# Side-chain swaps in a minibinder modelled against an acyl carrier protein

The target is an acyl carrier protein from Azohydromonas lata: MSSAGMQSCGHNEDGVEAGVEEIFREVLMAPALTLEPQMVTGDHERWDSMANVEILLACEARWGIEFRFAEIDAIRSVGDLVRAIRMARSRR

The starting design is a minibinder of 91 residues: SAIAVRRAKRALEVILNDIGRKIKDEELKEDLKELIEDLLEFLEEKRGSNIVDVIEEILKELRKASKKNKQAKKMFKNLIEYLEEVRDEAQ

The site on the target is largely helical. It combines a hydrophobic surface (Met50, Val53, Leu56, Leu57, Phe69 and Ile72) with polar and charged residues, including Ser49, Glu54, Glu60, Asp73 and, in a loop, Arg76. The binder meets it with helix 1, from Arg6 to Arg21, and with Leu79 and Tyr82 of helix 4.

All structures and binding effects described here come from computation rather than measurement. Each step applies one or more swaps to the baseline, the best design up to that point. Swaps are always in the binder.

## Step 1: R10K and L28K

Together, R10K and L28K are predicted to make the design bind the target better. Arg10, in helix 1, lies against the target's Leu57 and Ile72, forms a salt bridge with Glu60 and hydrogen-bonds to the backbone of Phe67. Lys10 keeps the salt bridge and the Leu57 contact, but exchanges the others for Val53 and Leu56. The binder's Ala11 also comes to rest on Val53.

Lysine's slender chain may suit this hydrophobic patch while still delivering a charge to Glu60. Residue 28, in helix 2, has no lasting target contact in either form, but neither swap is tested alone, so the gain belongs to the pair. Both are carried forward.

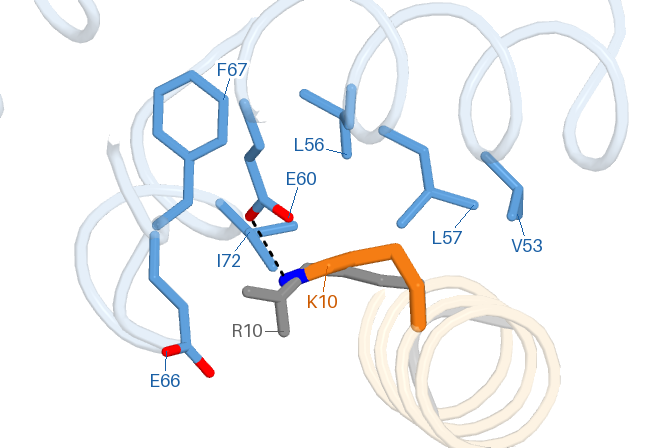
R10K is shown with the old side chain in gray, the new one in orange and target residues in blue, including Val53, Leu56, Leu57 and Glu60. Dashes in these pictures mark polar contacts in a single prediction; only those that persist from model to model count as bonds in the text.

## Step 2: E13K and R21K

With E13K and R21K, the modelled interface is far worse than the baseline's. Both residues lie in helix 1. Glu13 touches the target's Phe69 and Ile72, whereas Lys13 touches only Phe69. Arg21 hydrogen-bonds to the backbone of Asp73 and Ile75, and Lys21 retains only the bond to Asp73, while remaining close to the like-charged Arg76 of the target.

Arginine's branched head can span neighbouring backbone carbonyls more readily than lysine's amine. That difference, the charge reversal at position 13, or both could account for the loss.

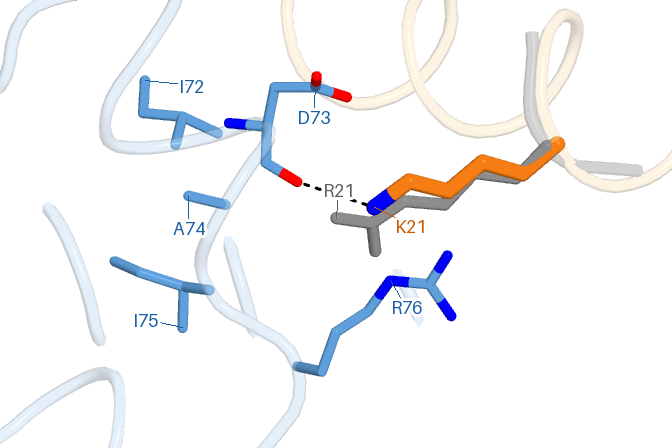
R21K is shown beside the target's Asp73, Ile75 and Arg76.

## Step 3: L79Q

Compared with the baseline, L79Q is predicted to reduce affinity sharply. Leu79, in helix 4, only grazes the target's Met50. Gln79 instead hydrogen-bonds to the backbone of Ser49, and the binder's Asn17 gains a bond to the backbone of Asp73. Meanwhile, the binder's Ala11 and Ile15 lose their hold on Val53 and Met50, respectively. A polar amide probably disturbs the hydrophobic packing here by more than the new bonds repay.

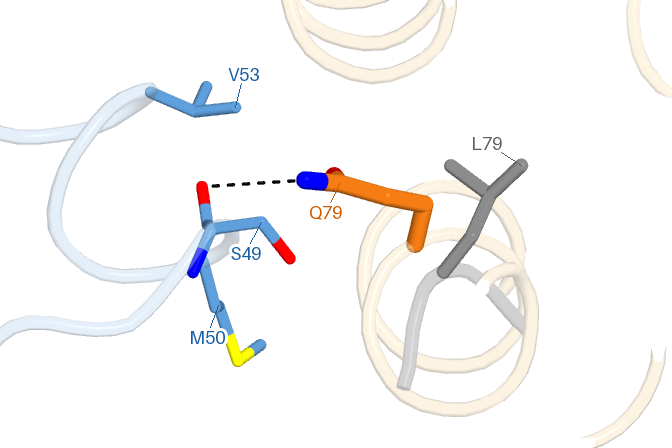
L79Q is shown with the target's Ser49, Met50 and Val53.

## Step 4: D18M

The D18M variant has a computed affinity far below that of the baseline. Asp18, in helix 1, hydrogen-bonds to the target's Ser49, an interaction for which methionine is poorly equipped. The binder adopts a different pose, with Met18 against Leu57 and Phe69. This rearrangement suggests that the aspartate helps to set the position of the helix on the target.

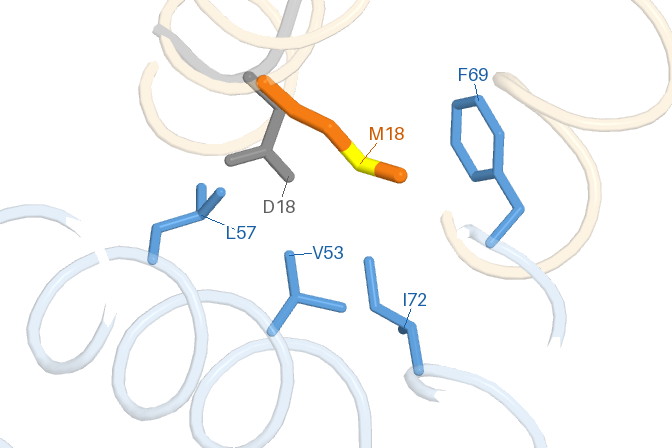
D18M is shown with the old binder laid onto the new pose, near the target's Val53, Leu57, Phe69 and Ile72.

## Step 5: A11D

A11D makes the design bind far worse in the prediction. Ala11, in helix 1, rests its methyl group on the target's Val53. With Asp11, the binder cannot be placed reliably, so there are no new contacts to interpret. A plausible cause is the cost of burying a larger, charged group against a hydrophobic side chain.

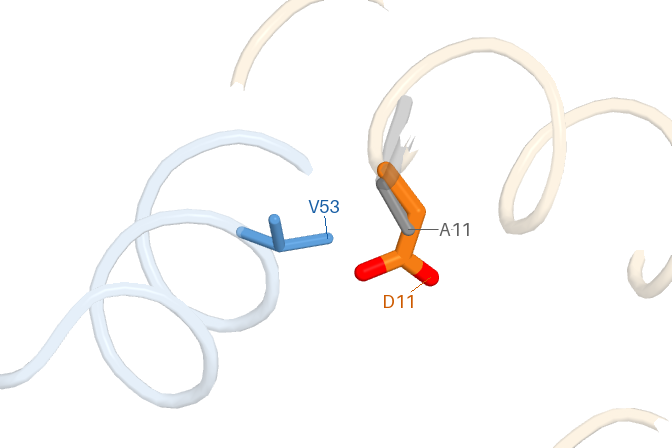
A11D is shown with the target's Val53.

## Step 6: A11S and D18V

The interface predicted for A11S with D18V is much poorer than the baseline's. Ser11 still sits on the target's Val53, as alanine does, but Val18 merely brushes Ser49 and cannot reproduce the aspartate's hydrogen bond. The binder's Ile15 also leaves Met50. The missing bond is a likely contributor, although a hydroxyl beside Val53 may carry its own cost, and this step cannot separate the two.

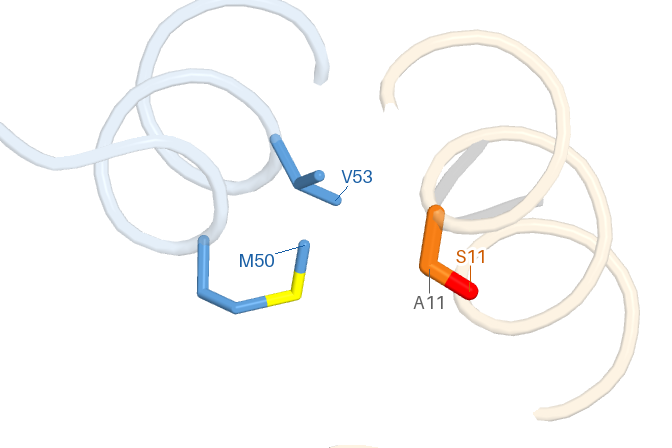
A11S is shown with the target's Met50 and Val53.

## Step 7: R6Y

R6Y is expected to lower affinity greatly relative to the baseline. Arg6, early in helix 1, forms a salt bridge with the target's Glu60, whereas Tyr6 lies against Leu57. The added hydrophobic contact appears to be a poor substitute for the charge pair, even with Lys10 still in the binder.

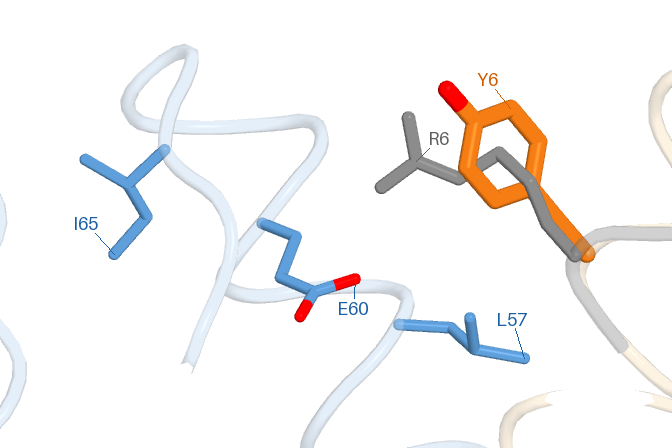
R6Y is shown with the target's Leu57, Glu60 and Ile65.

## Step 8: A11W

For the A11W variant, modelled affinity falls far short of the baseline. Tryptophan extends the alanine's contact with the target's Val53 to include Met50, but other binder residues give way: Val14 loses Ser49, and Ile15 and Tyr82 lose Met50. The indole ring probably wedges the surfaces apart, which suggests that being hydrophobic is not enough at this position.

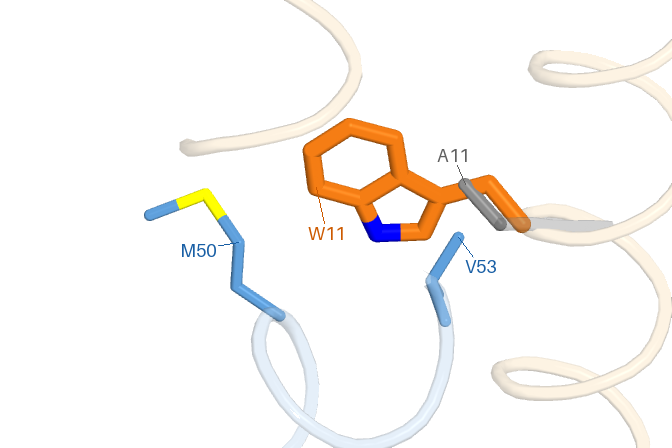
A11W is shown with the target's Met50 and Val53.

## Step 9: R7V

R7V is predicted to leave the design a much weaker binder. Arg7, in helix 1, both pairs with the target's Glu54 and lies along Leu57. The valine variant yields no dependable model of the complex. Short and uncharged, valine cannot form the salt bridge and may not reach Leu57, which would remove both functions at once.

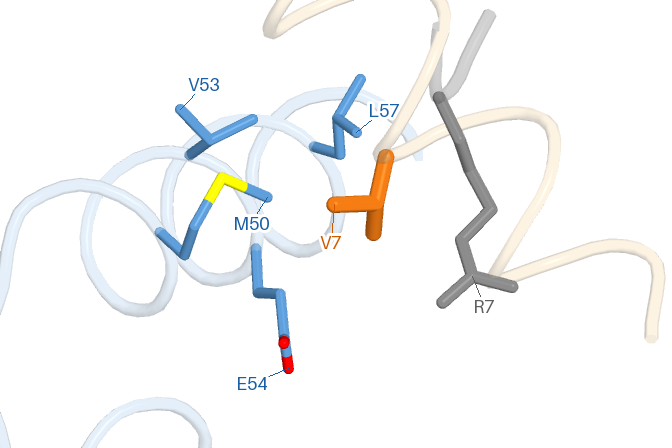
R7V is shown with the target's Met50, Val53, Glu54 and Leu57.

## Step 10: Y82L

The computed interface with Y82L is worse than that of the baseline. Tyr82, in helix 4, covers the target's Met50, Val53 and Glu54, and hydrogen-bonds to Glu54. Leu82 keeps Met50 and Val53 but loses Glu54 altogether. The binder's Arg6 and Lys10 gain bonds to the backbone of Ile65 and Phe67, respectively, without offsetting the loss. The retained hydrophobic contacts may explain why the decline is not steeper.

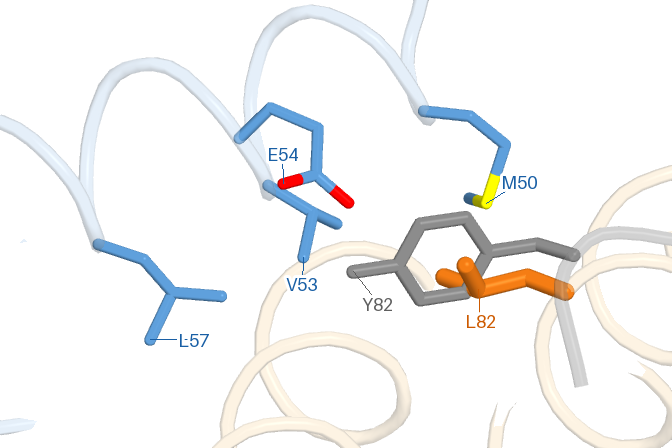
Y82L is shown with the target's Met50, Val53, Glu54 and Leu57.

## Step 11: N17I

Compared with the baseline, N17I is predicted to enhance affinity. Asn17, in helix 1, touches only the target's Phe69, whereas Ile17 fits against Phe69, Ile72 and Asp73. A branched hydrocarbon probably complements the aromatic ring and neighbouring isoleucine better than an amide does.

Elsewhere, the binder's Asn78 gains a hydrogen bond to Asp48, while its Lys9 loses a salt bridge with Glu66, its Glu13 leaves Ile72 and its Ile15 leaves Met50. N17I joins R10K and L28K in the baseline.

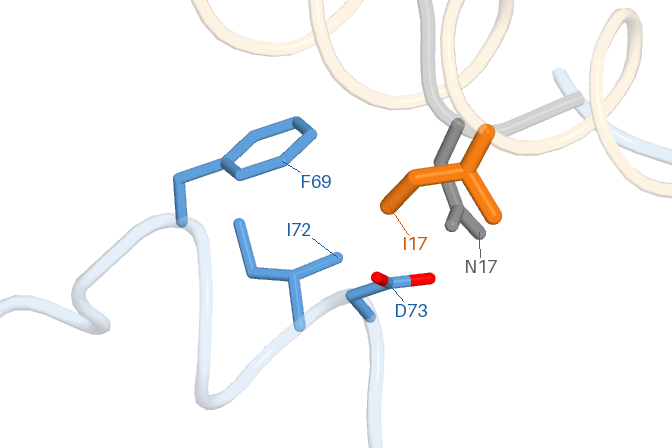
N17I is shown with the target's Phe69, Ile72 and Asp73.

## Step 12: D18F

The D18F variant has a lower predicted affinity than the new baseline. Phe18 lies against the target's Ser49 but gives up the aspartate's hydrogen bond to it. As with methionine and valine, a nonpolar side chain seems unable to replace that bond, although the decline is less severe here.

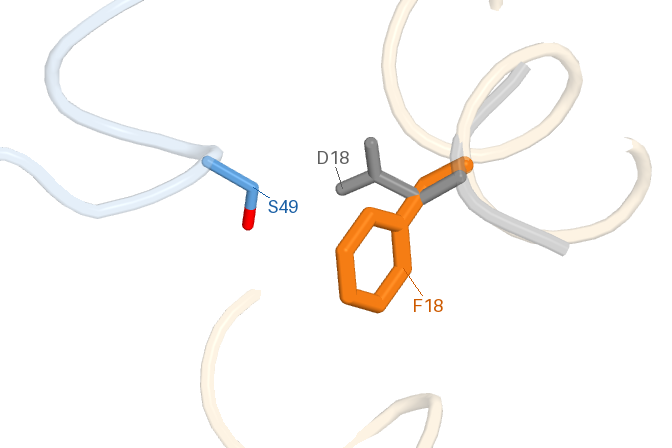
D18F is shown with the target's Ser49.

## Step 13: E13D

E13D makes little difference to how well the design is expected to bind. Asp13 touches the target's Phe69 just as Glu13 does, and keeps the negative charge. The extra length of glutamate therefore seems dispensable. The baseline retains Glu13.

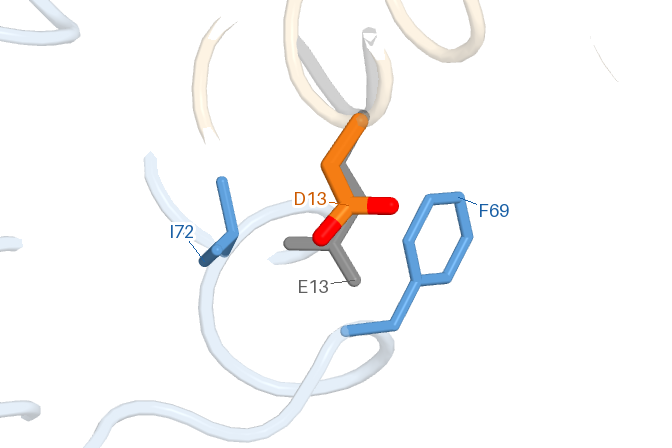
E13D is shown with the target's Phe69 and Ile72.

## Step 14: A11F

With A11F, the predicted interface is far inferior to the baseline's. Ala11 now makes only light contact with the target's Met50 and Val53, and Phe11 presses on both. However, the binder loses the hydrogen bond from Asp18 to Ser49, along with the contacts of Leu79 with Met50 and Tyr82 with Val53. As with tryptophan, the ring appears to prevent its neighbours from approaching closely.

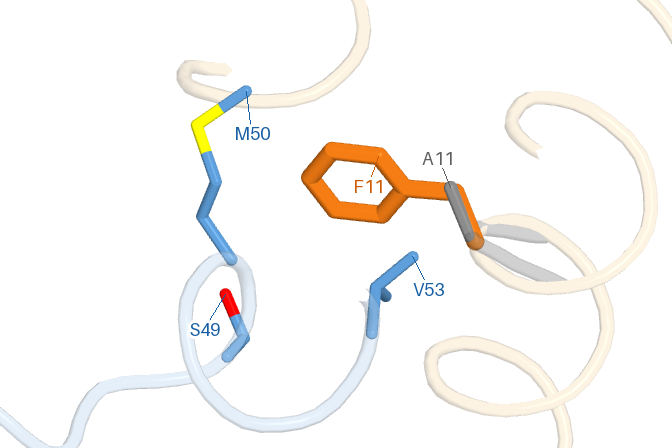
A11F is shown with the target's Ser49, Met50 and Val53.

## Step 15: N69L and L79I

N69L and L79I together are predicted to preserve roughly the baseline affinity. The binder's residue 69 lies in a loop and makes no persistent target contact before or after the swap. Ile79 meets the target's Met50 as Leu79 does, although the bond from the binder's Asn78 to Asp48 disappears. Set beside L79Q, this suggests that hydrophobic character matters more than branching at position 79. Neither swap is kept.

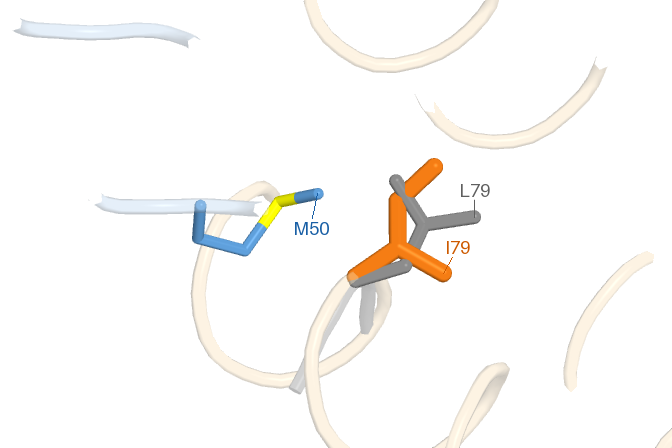
L79I is shown with the target's Met50.

## Step 16: I17V

The I17V variant approximately matches the baseline in computed affinity. Val17 maintains the isoleucine's contacts with the target's Phe69, Ile72 and Asp73. The binder's Lys9 regains Glu66 and its Glu13 regains Ile72, while its Asn78 loses Asp48. A smaller branched side chain appears sufficient, and the baseline keeps Ile17.

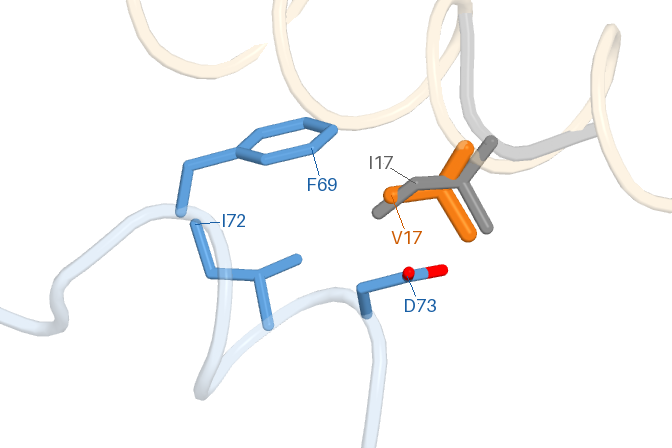
I17V is shown with the target's Phe69, Ile72 and Asp73.

## The resulting design

The best design overall carries R10K, L28K and N17I: SAIAVRRAKKALEVILIDIGRKIKDEEKKEDLKELIEDLLEFLEEKRGSNIVDVIEEILKELRKASKKNKQAKKMFKNLIEYLEEVRDEAQ

It is predicted to bind far better than the starting design, and its interface is modelled with confidence.

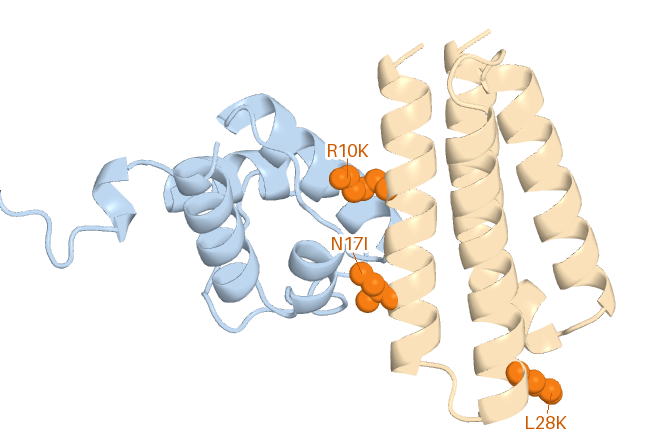
The whole final complex is shown with the target in pale blue, the binder in pale orange and side chains that differ from the start as orange spheres.

## What the target asks of a binder

The predictions favor a helix that lies close against the target's hydrophobic surface, with polar anchors along its length. At the acidic end, they favor long, positive side chains: Arg6 and Lys10 for the target's Glu60, and Arg7 for Glu54. Further along, they favor Asp18 as a hydrogen-bond partner for Ser49. Arg21, which reaches the backbone of Asp73 and Ile75, is prudent to retain, although it is never varied alone.

Between these anchors, position 11 is best left as alanine beside Val53, position 13 accepts either acidic residue, and position 17 suits isoleucine or valine against Phe69 and Ile72. In helix 4, the models favor leucine or isoleucine at position 79 beside Met50, and tyrosine at position 82, where it both covers hydrophobic residues and bonds to Glu54.

The predictions argue against bulk or negative charge at position 11, a polar amide at position 79, and trading the polar interactions of positions 6, 7, 18 or 82 for hydrophobic contact alone.